# Reading a nanobody interface with a streptococcal EIIA protein

The starting design is a nanobody (VHH) that sets all three CDR loops against the EIIA component of a Streptococcus phosphotransferase system (PTS). Every structure and binding effect described here is computed rather than observed.

Target sequence: MVTDLYQYVSNQNFNNRQEVYGYLASQIDSQTLSQQEIESKFLEREAMGNIEIAQGVVLPHFEGAINRNKIIIIKPKHTIVDWSDTIVQVDLVIALMLTNGSDKSEVIDFVKNLASDDFIEKLKHKN

Starting design: QLQLQESGPGLVKPSETLSLTCTVSGGSTNFINVFVGWIRQPPGKGLEWIGHIFDQILTDYEPSLENRVTISVDTSKNQFSLKLSSVTAADTAVYYCARHSLVTKSEHRGQGTLVTVSS

Predicted starting complex, target first:
């Protein structure tokens, strides 16, 4: 179990969005939310607006009753095709799982960097 | 097409609260994966960042202003706001609202509104 804010995942296969969200839900604990409820929170947030922040790069996220803030960066072994009706391929998943009411200063610093195309490109090529 | 318009009083008395609203219109106006925030330009000086909020949940303020500033979002009105308490003459500036989308990479800034702090 990773105990810090960041977790980096590479060389793992995901066939679709549901498998990605299931994996993400398995990486965080909640006293009140089941894995299925966490998966639903990702879907609910995605339905509120487009999560693709660069070609092939998605930023799924939610804030909820989970035990800590977590940033999980997934470089899937193979491109995930047909993520949704509007996102046709995914090569990088940047997931933010945010707990209610806690200090999010390190998450804010990370999200500020996502505004930079150079930072996104570095994440695509890290490792 | 997306436009930002500042509104609020142009004159504020010292020790009172400066309150501004930014209305977002045109194009996609949602606040998902979007920074919204405020910058200002005091007379004869460069731009100063005040703060922003990302995705309605991640708030970050300029440290020197942190104890006096609040940025809020009202999604039902497509608006976000600035409140700056306990103002002094040093807070006289042209205030701009700003929006940056991580999705479209677009940046928008209002035309600015002068706020004068004067007794």
């Amino acid at each position: 179990m990773v105990t810090d804010l960041y977790q980096y995942v590479s060389n793992q296969n995901f066939n679709n969005r549901q498998e990605v969200y299931g994996y993400l839900a398995s990486q965080i604990d909640s006293q009140t939310l089941s894995q299925q409820e966490i998966e639903s929170k990702f879907l609910e947030r995605e339905a509120m607006g487009n999560i693709e922040i660069a070609q092939g790069v998605v930023l799924p996220h939610f804030e909820g009753a989970i035990n800590r803030n977590k940033i999980i960066i997934i470089k899937p072994k193979h491109t995930i095709v047909d993520w949704s009706d509007t996102i046709v391929q995914v090569d990088l998943v940047i997931a933010l799982m945010l707990t209610n009411g806690s200090d999010k200063s390190e998450v804010i610093d990370f999200v500020k960097n996502l505004a930079s195309d150079d930072f996104i490109e570095k994440l695509k090529h890290k490792n | 097409q997306l436009q930002l318009q500042e509104s609020g009083p142009g004159l504020v008395k010292p020790s009172e609260t400066l309150s501004l609203t930014c209305t977002v219109s045109g194009g996609s106006t949602n606040f998902i994966n979007v920074f919204v925030g405020w910058i200002r330009q005091p007379p004869g000086k460069g731009l100063e960042w005040i703060g922003h909020i990302f995705d309605q949940i991640l708030t970050d303020y300029e440290p020197s202003l942190e104890n006096r500033v609040t940025i809020s979002v009202d999604t039902s009105k497509n608006q976000f706001s600035l409140k700056l308490s306990s103002v002094t003459a040093a807070d006289t500036a042209v205030y701009y609202c700003a929006r940056h989308s991580l999705v479209t990479k677009s940046e928008h800034r209002g035309q600015g509104t002068l706020v004068t702090v004067s007794s």

Numbering runs sequentially along each chain and follows no antibody scheme. In the binder's CDR1, Ile32 and Asn33 lie along target residues Met48 to Asn50, while Phe35 rests on target Val111 and Lys112 in a helix. CDR2 meets the same helix through His52, Phe54, Leu58 and Asp60, and its Asp55 pairs with target Arg45. CDR3 places His100, Leu102 and Lys105 around target Leu114, Ala115 and Asp117.

Each mutant is compared with its parent, the best design so far.

## The loops around the target helix

When N33F+V103I is introduced, the complex is predicted to be about as tight as before. Binder Asn33 donates or accepts a hydrogen bond at the backbone of target Asn50; phenylalanine instead lies against target Ile51, Ile53, Leu59 and His61. Binder Ile103 settles on target Ile53, which valine only grazes. The added nonpolar contact may be offset by the lost hydrogen bond and by packing lost elsewhere. The starting design remains the parent.

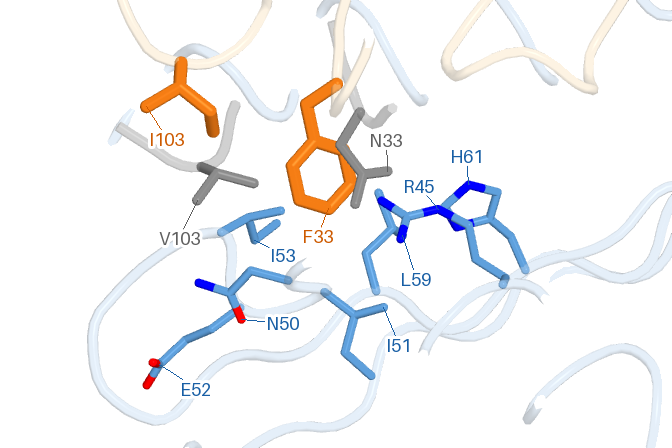
N33F+V103I, with old side chains in gray, new ones in orange and target residues, including Asn50, Ile53, Leu59 and His61, in blue. Dashes in these pictures mark polar contacts in a single prediction; the discussion ignores those that don't recur across predictions.

The L58D+K105D mutant is predicted to be less able to bind the target, and is set aside. Binder Leu58 fits against target Leu98, Lys104 and Ile108, whereas aspartate keeps only Leu98 and brings its negative charge near target Glu63. Binder Asp105 touches target Ala115 but lacks the lysine's salt bridge to target Asp117 and its hydrogen bond to the backbone of target Leu114. Both sites plausibly disfavor an acid, though their shares of the loss cannot be separated.

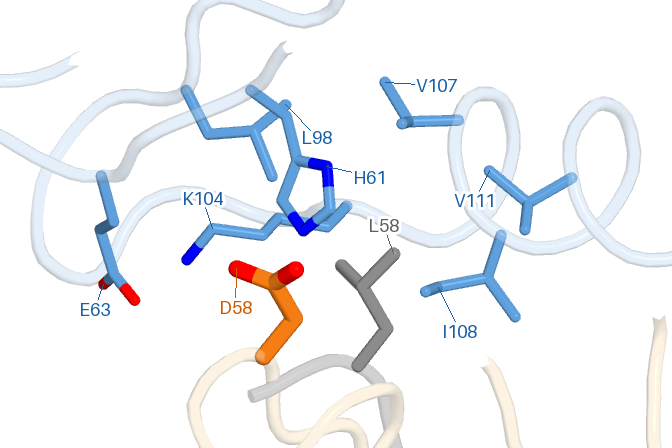
L58D among target residues including Glu63, Leu98, Lys104 and Ile108.

With F35Y+V103H installed, the nanobody is expected to be a roughly equivalent binder, so the parent stays. Binder Phe35 presses on target Val111 and Lys112, while tyrosine hydrogen-bonds to their backbone. Binder His103 reaches further than valine, touching target Asn50 and bonding to the backbone of target Glu52. Polar groups must shed water to make such bonds, which may explain why they bring no net gain.

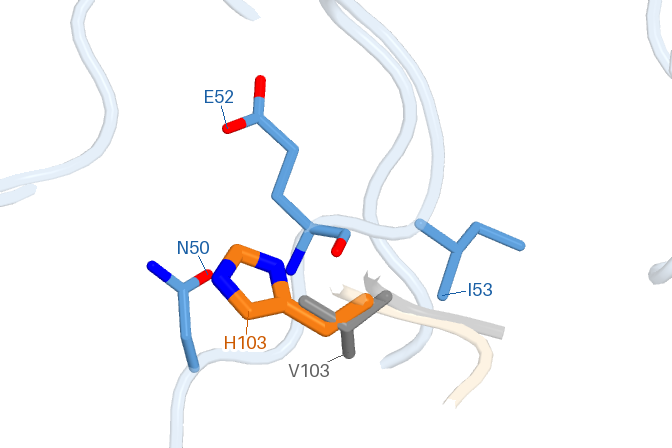
V103H beside target Asn50, Glu52 and Ile53.

The prediction for L102W is reduced affinity, and the mutation is dropped. Binder Leu102 sits on target Leu114 and Ala115. Tryptophan keeps both and extends to target Ile53, Leu59 and Val111, while binder His100 loses its contact with target Ala115. The contacts alone do not explain the result, although the bulky ring may crowd CDR3. Touching more of the target need not mean fitting it better.

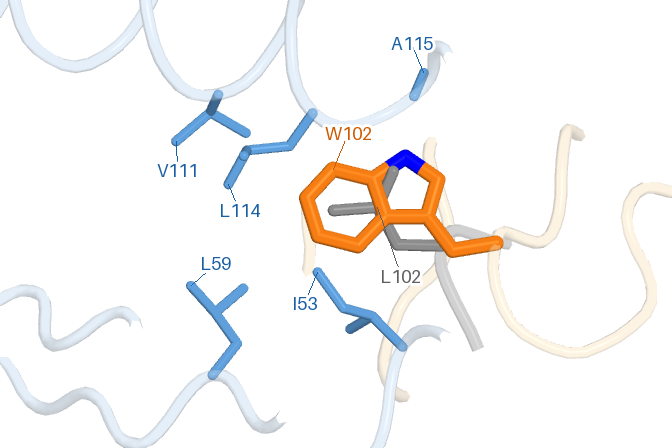
L102W with target Ile53, Leu59, Val111, Leu114 and Ala115.

## CDR2 beside target Val111 and Arg45

Swapped into the parent, F54A impairs predicted binding and is not kept. The ring of binder Phe54 covers target Val111, but alanine is too short to hold any lasting contact. Binder Val103 gains some packing against target Ile53, apparently too little to replace the nonpolar surface that the ring buries.

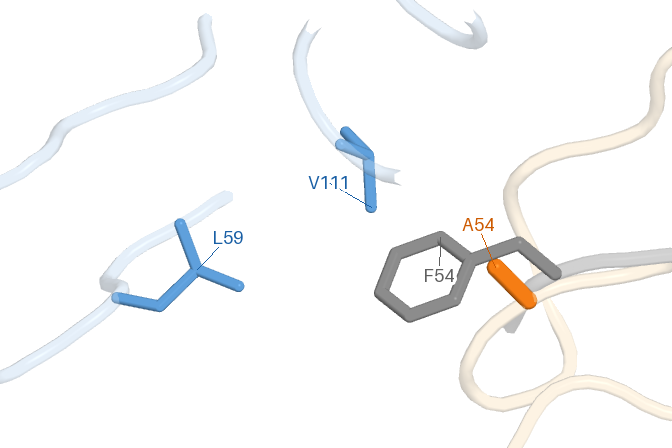
F54A near target Leu59 and Val111.

When D55N+K105G is introduced, the modelled complex is about as tight as the parent's, and the parent is retained. Binder Asn55 still touches and hydrogen-bonds to target His61, but loses the aspartate's salt bridge to target Arg45. Glycine at binder position 105 gives up the links to target Leu114 and Asp117. These salt bridges may be worth little, as is common near solvent, or new contacts from binder Asn33 to target Ile53 and Leu59 may compensate. This also suggests that losing the lysine is not enough to account for L58D+K105D.

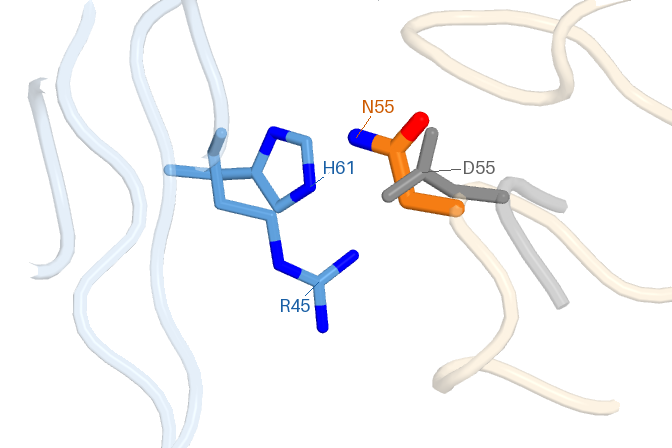
D55N next to target Arg45 and His61.

The F54N mutant is predicted to be far less able to bind, and is discarded. A small polar amide replaces the binder ring that lies on target Val111, and the nanobody can no longer be placed reliably on the target. There are thus no new contacts to interpret, but the result agrees with F54A in suggesting that this site needs a large nonpolar group.

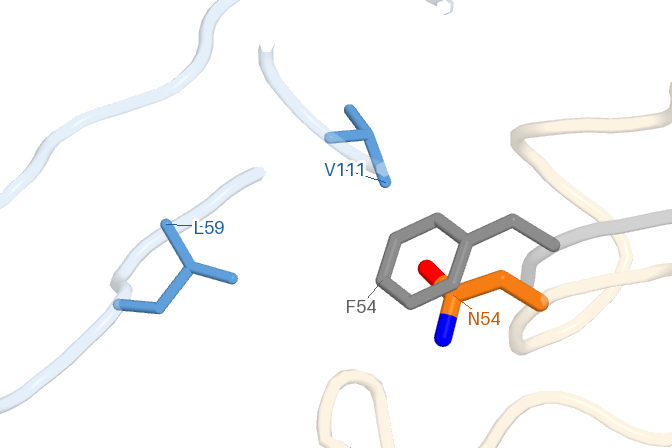
F54N with target Leu59 and Val111.

## The edge around target Arg45 and Met48

With I32W+H100F installed, the nanobody is expected to be a superior binder, and this mutant becomes the parent. Binder Ile32 touches target Met48 and Gly49; tryptophan keeps these, adds target Arg45 and hydrogen-bonds to the Met48 backbone. Binder Phe100 rests on target Ala115 as histidine does, but offers that methyl group a less polar partner. Binder Phe54 also gains contact with target Leu59. Either mutation, or both, could supply the improvement.

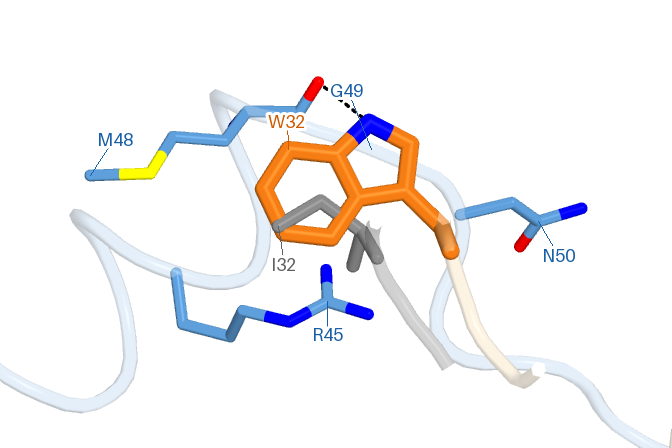
I32W alongside target Arg45, Met48, Gly49 and Asn50.

Swapped into this new parent, D55N leaves predicted binding essentially unaltered and is not carried forward. Once again binder Asn55 keeps the hydrogen bond to target His61 and forfeits the salt bridge to target Arg45. Because the mutation now stands alone, we can infer more directly that the charge is dispensable in this background.

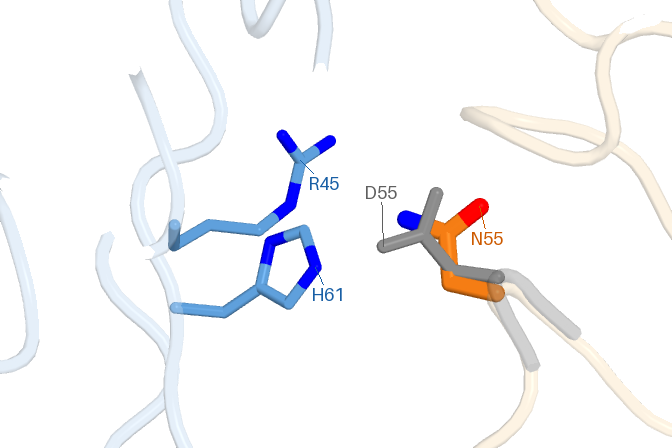
D55N with target Arg45 and His61.

When W32D+D55F is introduced, computed binding is again little different, and the parent stands. Binder Asp32 retains contact with target Gly49 and bonds to the backbone of target Asn50, but releases target Arg45 and Met48. Binder Phe55 leans on those same residues, giving up the aspartate's salt bridge and its bond to target His61. One aromatic ring may be standing in for another from a different loop.

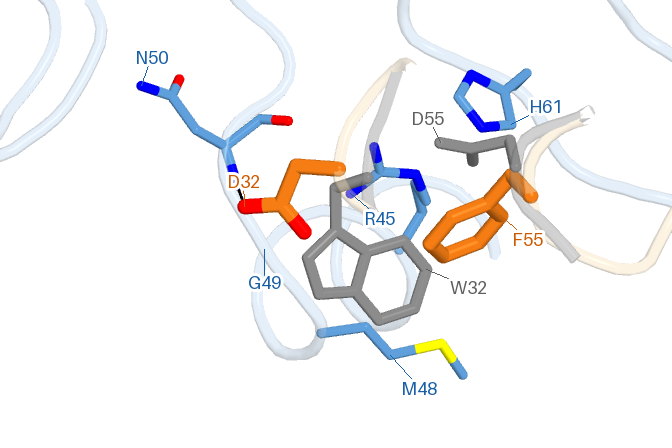
W32D+D55F around target Arg45, Met48, Gly49, Asn50 and His61.

## The helix face at target Lys112

The prediction for D60E is enhanced affinity, and the mutant becomes the parent. Like aspartate, binder Glu60 lies against target Ile108 and forms a salt bridge with target Lys112, though it also approaches the like charge of target Asp109. Elsewhere, binder Asn33 gains a hydrogen bond to target Arg45, and binder Leu58 reaches target Val107. The local contacts do not obviously explain the gain; perhaps the extra methylene lets the salt bridge form with less strain.

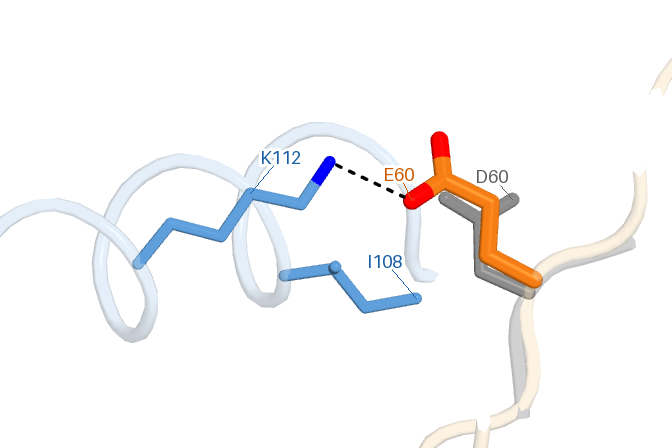
D60E beside target Ile108 and Lys112.

The F35S mutant is expected to be far less able to bind the target, so phenylalanine stays. Binder Phe35 spans target Val111 and Lys112, whereas serine makes no persistent contact. The likely cost is lost cover over the valine and the hydrocarbon stem of the lysine. Tyrosine, tolerated in F35Y+V103H, preserves the ring that serine lacks.

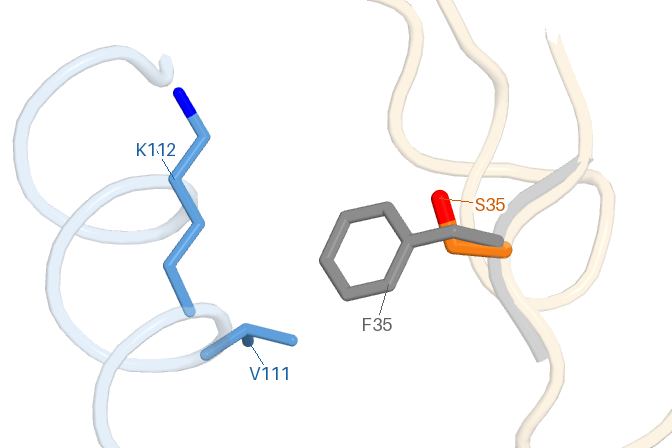
F35S near target Val111 and Lys112.

## CDR1 and CDR2 across the site

With W32D+N33G installed, the nanobody is predicted to be a better binder, and it takes over as parent. Binder Asp32 trades the tryptophan's contacts with target Met48 for a hydrogen bond to the backbone of target Asn50, and forms a salt bridge with target Arg45. Binder Asn33 bonds to both of these partners in the previous parent, while Gly33 merely brushes Arg45. In W32D+D55F, which keeps the asparagine, Asp32 makes no such salt bridge. Glycine may therefore give the aspartate room or backbone freedom, although those mutants also differ at binder positions 55 and 60.

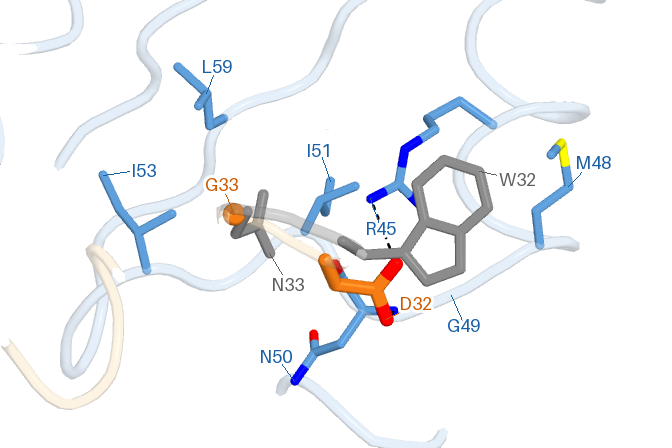
W32D+N33G among target residues including Arg45, Met48, Gly49 and Asn50.

The prediction for F54Y is sharply reduced affinity, and the parent is unchanged. Binder Phe54 now bridges target Leu59 and Val111, but tyrosine holds only Val111. Binder Asp32 also loses its bond to target Asn50, and binder Ile57 leaves target His61. The hydroxyl probably fits poorly in this nonpolar spot and shifts the loops. Taken with alanine and asparagine, tyrosine suggests that both size and polarity matter here.

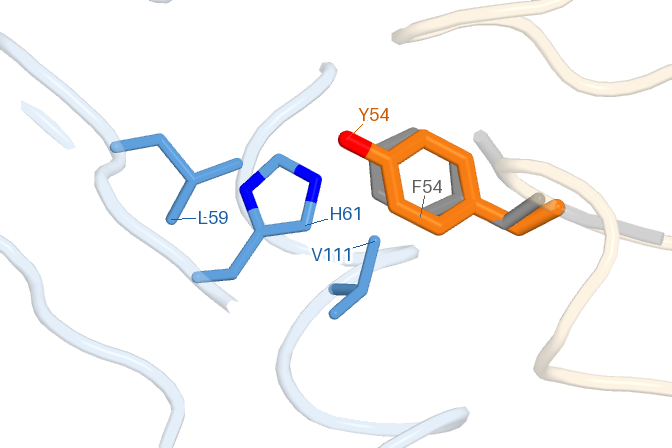
F54Y with target Leu59, His61 and Val111.

Swapped into the parent, F35Y+D55A severely impairs predicted binding and is not kept. In the parent, binder Phe35 covers target Val111 and Lys112, and binder Asp55 engages target Arg45 and His61. The mutant has no dependable modelled placement, so contacts cannot explain the loss. Earlier mutants tolerate Tyr35, and asparagine or phenylalanine at position 55. The cause could be the small size of alanine, the combination, or a parent less accommodating of tyrosine.

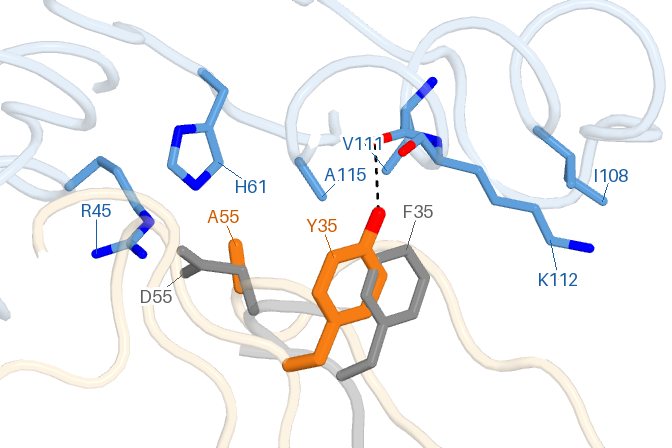
F35Y+D55A with target residues including Arg45, His61, Val111 and Lys112.

## The whole interface

The best design of the series is the W32D+N33G mutant, which differs from the start by I32D+N33G+D60E+H100F. It is predicted to bind far better than the starting design, and its interface is modelled with confidence.

Final design: QLQLQESGPGLVKPSETLSLTCTVSGGSTNFDGVFVGWIRQPPGKGLEWIGHIFDQILTEYEPSLENRVTISVDTSKNQFSLKLSSVTAADTAVYYCARFSLVTKSEHRGQGTLVTVSS

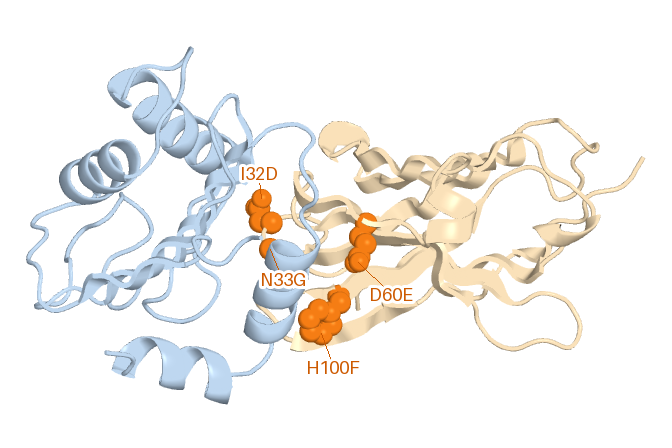
The whole final complex, with the target in pale blue, the binder in pale orange and side chains that differ from the start as orange spheres.

The predictions favor nonpolar cover along the target helix. Binder Phe54, on target Leu59 and Val111, and binder Phe35, on target Val111 and Lys112, have the clearest support. Leucine suits binder position 102 beside target Leu114 and Ala115. Binder Leu58, near target Ile108, and binder Phe100, on target Ala115, fit the same pattern, though their evidence comes from paired mutations.

Around this core, the predictions favor acids facing the target's basic residues: binder Glu60 at target Lys112, and binder Asp32, accompanied by Gly33, at target Arg45. The charges of binder Asp55 and Lys105 appear more negotiable.

The binder changes to avoid are a small or polar replacement at position 54, even tyrosine, along with serine at 35, tryptophan at 102, and the pairs L58D+K105D and F35Y+D55A. Against this target, predicted binding seems to depend more on a close chemical fit than on added bulk.